The target is a DUF3263 domain-containing protein from Corynebacterium.

Target sequence: MPGGVRGADVGFAQVVEFENSAPKTLGAKEEAIRKQLGLSPIRYYQLLNIAIDMPEIIEKFPVLTARLRRIRDSREQQRVSRRSSSSSFSQ

Starting binder sequence: GPEFSEEDKKELEKIKDILRKNPDGDLDEYMKLIAKVIKRAYKDSTEEEILDFLRMLGFKSADELINLIDDMKNGRFSPERWAFGAGASQ

Structure prediction before any mutation:
């Protein structure tokens, strides 16, 4: 049971390999994720987010993981600095 | 990103109004409401999977959730865009 049931560990490298060669168009990419990996797009990006911080994955894909971490860090920064349209009072 | 229906957009506006009125409220509860709407475009995910995805993004304020809602209404939402940014291509 323990050895044969969960493939999630093996899935991290597969997810990163897929990201390295994936279609650029969003719709095509999401469909390829579903068809080729059997994952929902939501689950795929959860696994990718974990994978790019794993030392063994970084060692194998150093350029890709560095770029993805930089994009992720920039995204968080953009979220913090982005002004909402909710408040209309400010001058 | 997926196009949400006019009914979905009206629901998103209601959530946005609640956020404006209660900006210090429990963000997790607002994320649950937003996850229900995202589910309609991502039917192969459960609401719990979507909620866990939103938790992963690390929202710190009501304003950040309002920005997510605005992106959803304007066709700028995708899991890729929100987890890793649009990059230049999307």
């Amino acid at each position: 049971m323990p050895g044969g049931v969960r493939g999630a560990d093996v899935g991290f490298a597969q997810v990163v390999e897929f990201e390295n060669s994936a279609p650029k168009t969003l719709g095509a990419k999401e469909e390829a994720i579903r068809k080729q990996l059997g994952l929902s797009p939501i689950r795929y990006y959860q696994l990718l987010n974990i994978a790019i911080d794993m030392p063994e994955i970084i060692e194998k894909f150093p350029v890709l993981t560095a770029r993805l971490r930089r994009i992720r860090d920039s995204r968080e920064q953009q979220r913090v600095s982005r002004r909402s349209s909710s408040s209309s009072f400010s001058q | 990103g997926p196009e949400f229906s006019e009914e979905d957009k009206k629901e998103l506006e209601k959530i946005k109004d609640i956020l404006r009125k209660n900006p210090d409220g429990d963000l997790d509860e607002y994320m649950k409401l937003i996850a229900k709407v995202i589910k309609r475009a991502y039917k192969d995910s459960t609401e719990e999977e979507i909620l866990d995805f939103l938790r992963m993004l690390g929202f710190k304020s009501a304003d950040e959730l309002i920005n997510l809602i605005d992106d959803m209404k304007n066709g700028r939402f995708s899991p890729e865009r929100w987890a890793f940014g649009a990059g230049a291509s999307q």

All structures and effects on binding described here are computed predictions, not laboratory measurements.

The first variant carries R81->Q in helix 5 of the binder, where the arginine makes a backbone hydrogen bond to target R75. The substitution is predicted to be neutral, and the starting design remains the running best. Q81 keeps the same bond, probably because a main-chain interaction asks little of the side chain.

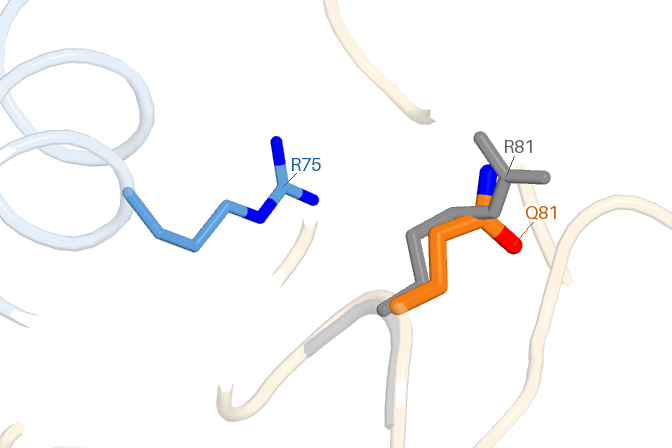
Binder R81->Q beside target R75, with the old side chain in gray, the new one in orange and the target in blue. Each close-up shows one of several predicted models, with close polar atoms joined by dashes; the description keeps to bonds found in a majority of the models.

The next variant combines E64->Q in helix 4 with R81->Y. Binder E64 rests against target R79, while R81 has its backbone bond to target R75. The pair ranks higher and becomes the running best. Q64 still touches R79, and Y81 keeps the bond while also packing against R75. Nearby, binder F84 trades target N49 for I71. The added packing may explain the gain, but neither substitution is tested alone.

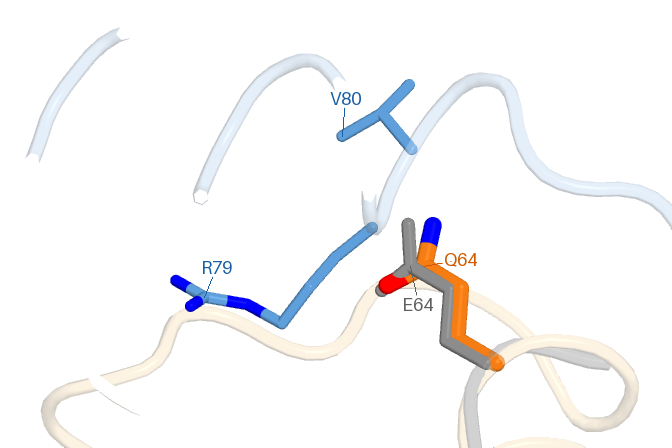
Binder E64->Q with target R79 and V80.

Two loop substitutions follow together, S45->T and S89->D. Binder S45 hydrogen-bonds to target S40 and touches I42, and binder S89 hydrogen-bonds to target K29. The predicted effect is negative, so both are dropped. T45 retains I42 but loses the hydrogen bond, D89 has no consistent partner, and binder N67 leaves target S84. The branched threonine may fit less well than serine, although its share of the cost cannot be separated from that of D89.

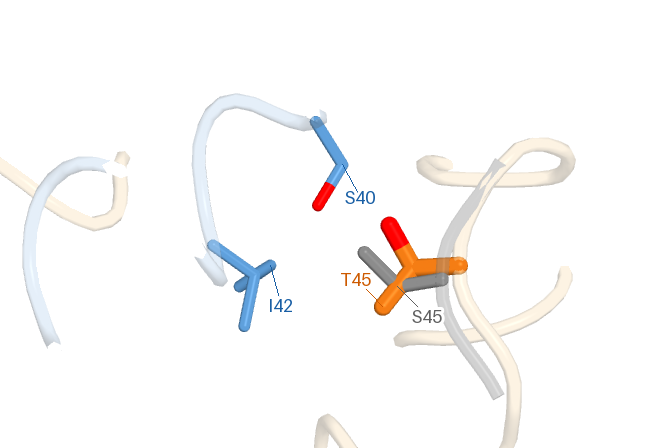
Binder S45->T with target S40 and I42.

F84->L alters a helix 5 residue that sits among target Y45, L48, I52, L68, I71 and R72. This variant ranks far lower than the running best. Leucine reaches only L48 and R72, the binder shifts its pose, and its D63 and N67 come away from target S84. In this sequence context, the large ring appears to hold the binder in place on a mostly hydrophobic patch.

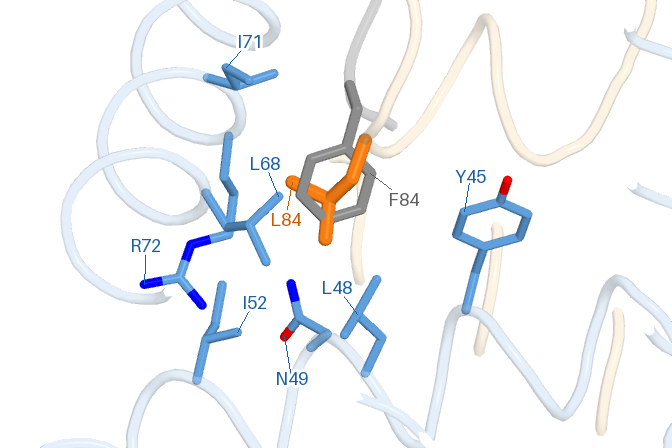
Binder F84->L among target Y45, L48, N49, I52, L68, I71 and R72.

In helix 3, F53->T replaces a phenylalanine lying against target I42 and Q46. It is predicted to be strongly deleterious. Threonine hardly reaches either residue, and binder D63 and N67 again lose target S84. A small polar side chain probably cannot supply the broad nonpolar face that the ring offers here.

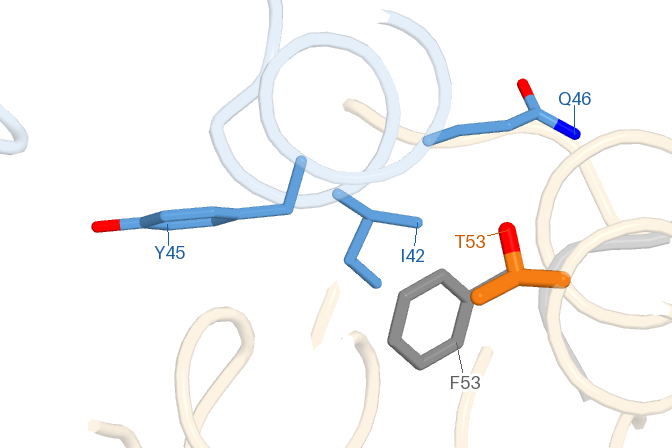
Binder F53->T with target I42, Y45 and Q46.

S45->N changes only the loop serine that hydrogen-bonds to target S40 and touches I42. The variant ranks worse. Asparagine preserves both interactions, though the neighboring binder D44 stops packing against S40. Keeping the hydrogen bond is therefore not enough, and the loop may need a side chain as small as serine to sit properly.

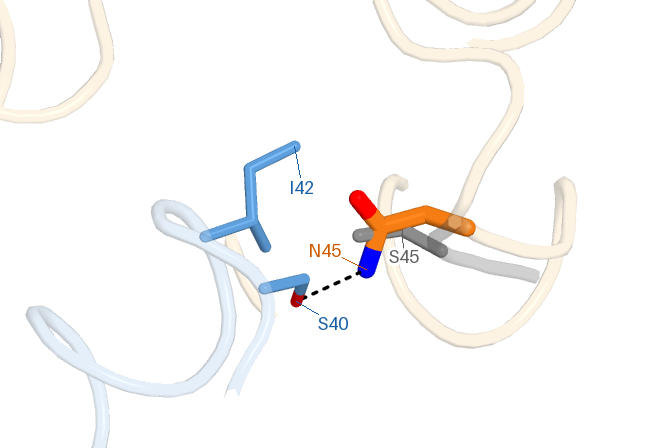
Binder S45->N with target S40 and I42.

E80->G removes a helix 5 side chain that forms a salt bridge with target K29, hydrogen-bonds to and packs against target Y45, and lies near the like-charged target E19. The predicted effect is neutral, and the running best keeps its glutamate. Glycine only grazes Y45. Relief from repulsion by E19 may offset the lost interactions, so a well-connected residue can contribute little overall.

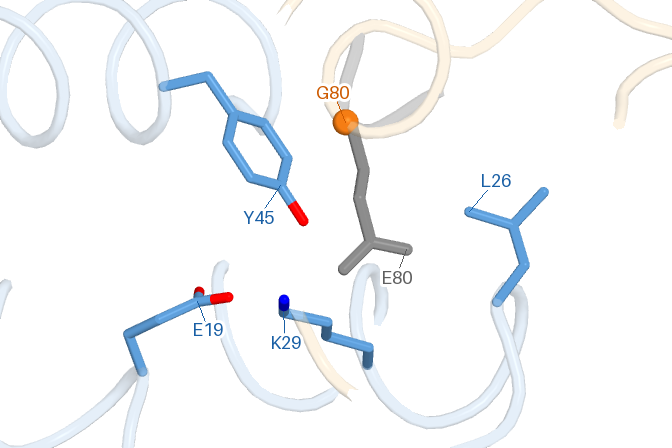
Binder E80->G with target E19, L26, K29 and Y45.

F53->L puts an aliphatic side chain in place of the ring that contacts target I42 and Q46. This is predicted to destabilize the complex greatly. Leucine still touches both residues, and new contacts appear from binder R20, M56 and E80 to target S86, I50 and K29, respectively. The contacts do not explain the loss. Taken with the threonine result, it suggests that the size or flat shape of the ring matters beyond hydrophobicity alone.

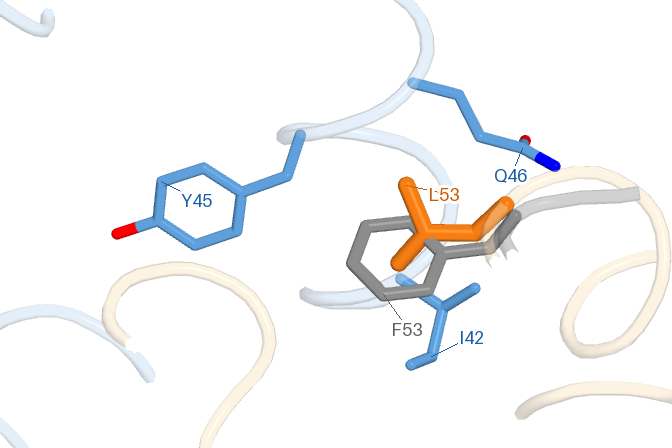
Binder F53->L with target I42, Y45 and Q46.

P79->I exchanges a helix 5 proline nestled against target P41, I42 and Y45. The variant ranks much worse. Isoleucine keeps I42 and Y45 but loses P41. Binder A83 gains target Y45, while binder Y42, D44 and M56 lose packing against target E30, R34 and Q46, respectively. These scattered losses suggest that the compact, rigid proline helps seat the surrounding interface.

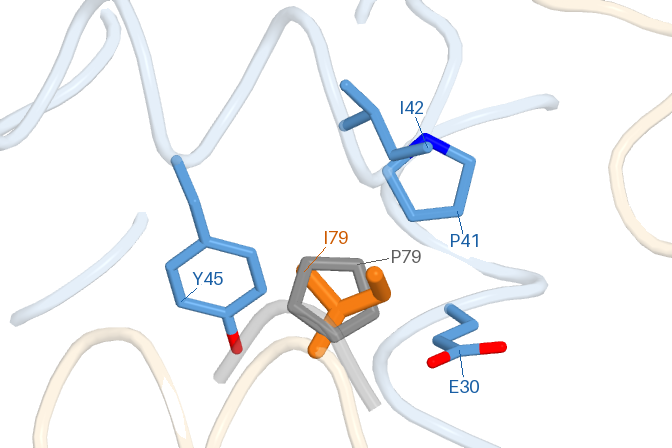
Binder P79->I with target E30, P41, I42 and Y45.

A88->Q lies in the binder's C-terminal tail, where the alanine only brushes target I71. The ranking is essentially unchanged, and the substitution is not kept. Glutamine finds no lasting contact, as might be expected at a flexible edge of the interface.

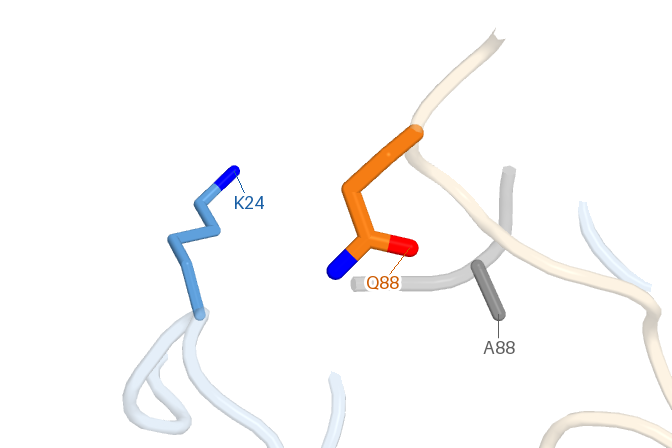
Binder A88->Q near target K24, with the old binder laid onto the new pose.

P79->A and E80->G are made together. The proline contacts target P41, I42 and Y45, and the glutamate engages target K29 and Y45 close to E19. The combination is predicted to be deleterious. A79 misses P41, G80 scarcely meets Y45, and binder I50 loses target I42. Since E80->G alone is neutral in the same background, the missing proline is the likelier cause.

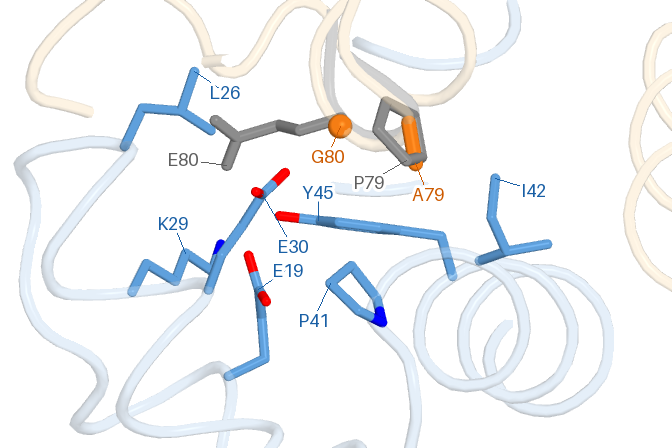
Binder P79->A and E80->G with target E19, L26, K29, E30, P41, I42 and Y45.

S89->R replaces the tail serine that hydrogen-bonds to target K29. The variant ranks about level with the running best, which stands. Arginine forms a salt bridge with target E19 but also approaches the positive target K29 and R67, so attraction and repulsion may roughly cancel.

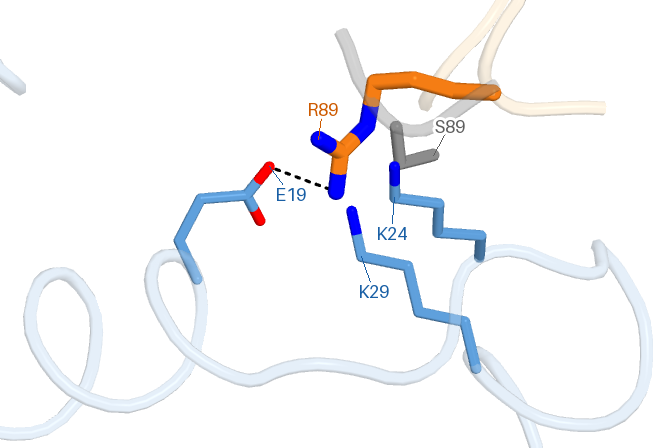
Binder S89->R with target E19, K24 and K29.

W82->E changes a helix 5 tryptophan that lies against target R79 and makes a backbone hydrogen bond to it. The substitution is predicted to stabilize the complex, and it joins Q64 and Y81 in the running best. E82 keeps the backbone bond and adds a salt bridge with target R75, while both this position and binder L57 give up packing against R79. This arginine-rich target helix seems better served here by a complementary charge than by aromatic bulk.

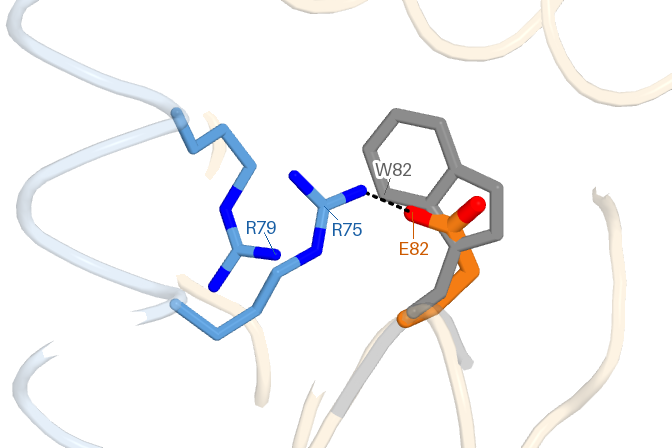
Binder W82->E with target R75 and R79.

F84->L is now made in the E82 background, where the ring still contacts target Y45, L48, I52, L68, I71 and R72. This time it is predicted to be neutral, and F84 stays in the running best. Leucine touches only Y45 and R72, but binder E82 gains a salt bridge with target R79 and binder A83 meets target Y45. These interactions may compensate for the smaller side chain, which would explain why the same substitution is so costly alongside W82.

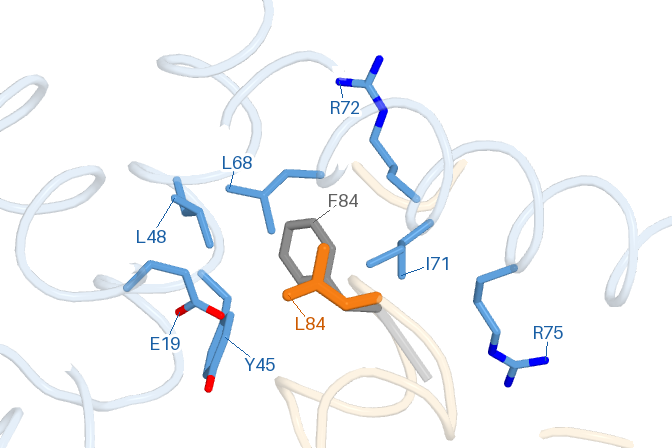
Binder F84->L with target E19, Y45, L48, L68, I71, R72 and R75.

S45->L and F53->L together alter two binder residues that touch target I42, with the serine also bonded to target S40 and the ring also against target Q46. The predicted effect is strongly negative. The binder can no longer be placed reliably, so its new contacts cannot be read. F53->L is already very costly alone in the earlier background, and a bulkier residue at position 45 may add to the damage.

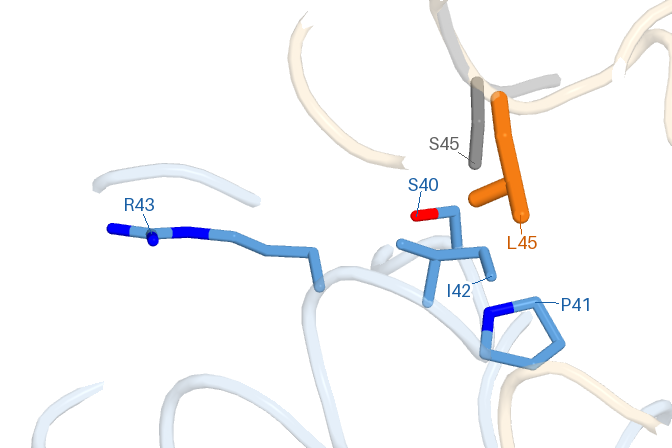
Binder S45->L with target S40, P41, I42 and R43, with the variant laid onto the earlier design's pose.

P79->N is paired with E80->R, replacing the proline against target P41, I42 and Y45 and the glutamate that engages target K29 and Y45. This variant ranks far lower. Its modelled position is too uncertain to assign contacts. Loss of the proline is a plausible cause, given the other substitutions there, though an arginine near K29 could also contribute.

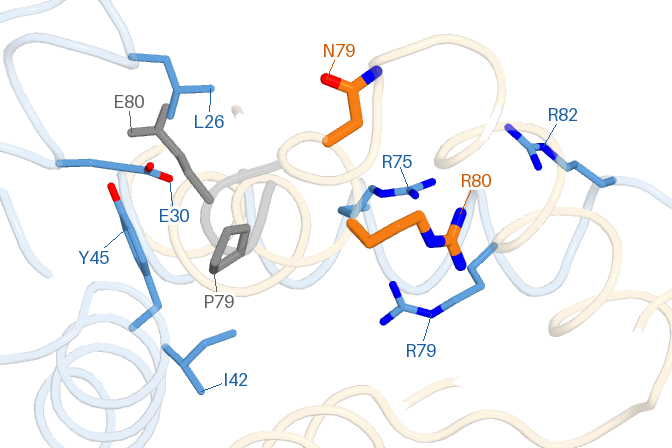
Binder P79->N and E80->R with target L26, E30, I42, Y45, R75, R79 and R82, with the variant laid onto the earlier design's pose.

D63->E lengthens a helix 4 aspartate that has no persistent target contact in the running best. It is predicted to be neutral and is not carried forward. Glutamate reaches target R83 and S84 and hydrogen-bonds to the S84 backbone. These contacts lie near the target's C-terminus, which may be too mobile for them to add much.

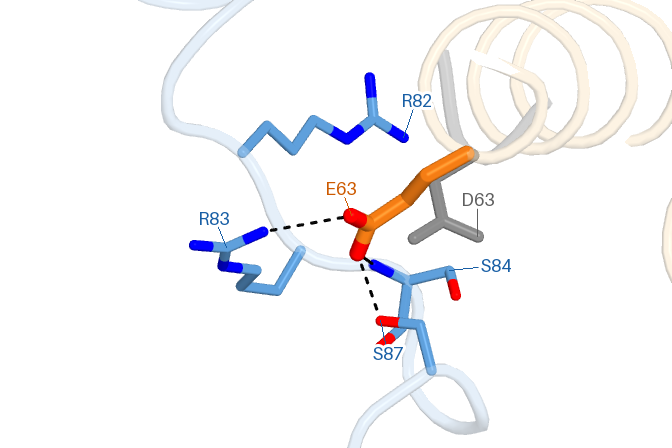
Binder D63->E with target R82, R83, S84 and S87.

The best design overall carries E64->Q, R81->Y and W82->E. It ranks higher than the start, and its interface is predicted with confidence.

Final binder sequence: GPEFSEEDKKELEKIKDILRKNPDGDLDEYMKLIAKVIKRAYKDSTEEEILDFLRMLGFKSADQLINLIDDMKNGRFSPEYEAFGAGASQ

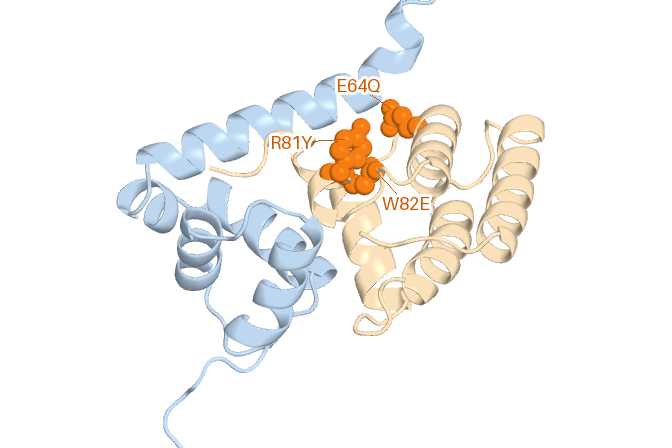
The whole final complex, with the target in pale blue, the binder in pale orange and the side chains that differ from the start as orange spheres.

The predictions favor a binder that fits closely around target I42, with phenylalanine at binder position 53, proline at 79 against target P41 and Y45, and a small serine at 45 bonded to target S40. Phenylalanine at 84 covers the hydrophobic patch around target L48, I52, L68 and I71, and leucine is tolerated there only in the design with E82. Facing target R75 and R79, the predictions prefer glutamate to tryptophan at 82, and they favor Y81 and Q64 as a pair.

The changes to avoid are a smaller, nonaromatic residue at binder position 53, replacement of the proline at 79 and added bulk at 45. The substitutions tried singly at binder positions 63, 80, 88 and 89 make little predicted difference, which suggests that contacts at the flexible edges or among mixed charges offer little to gain.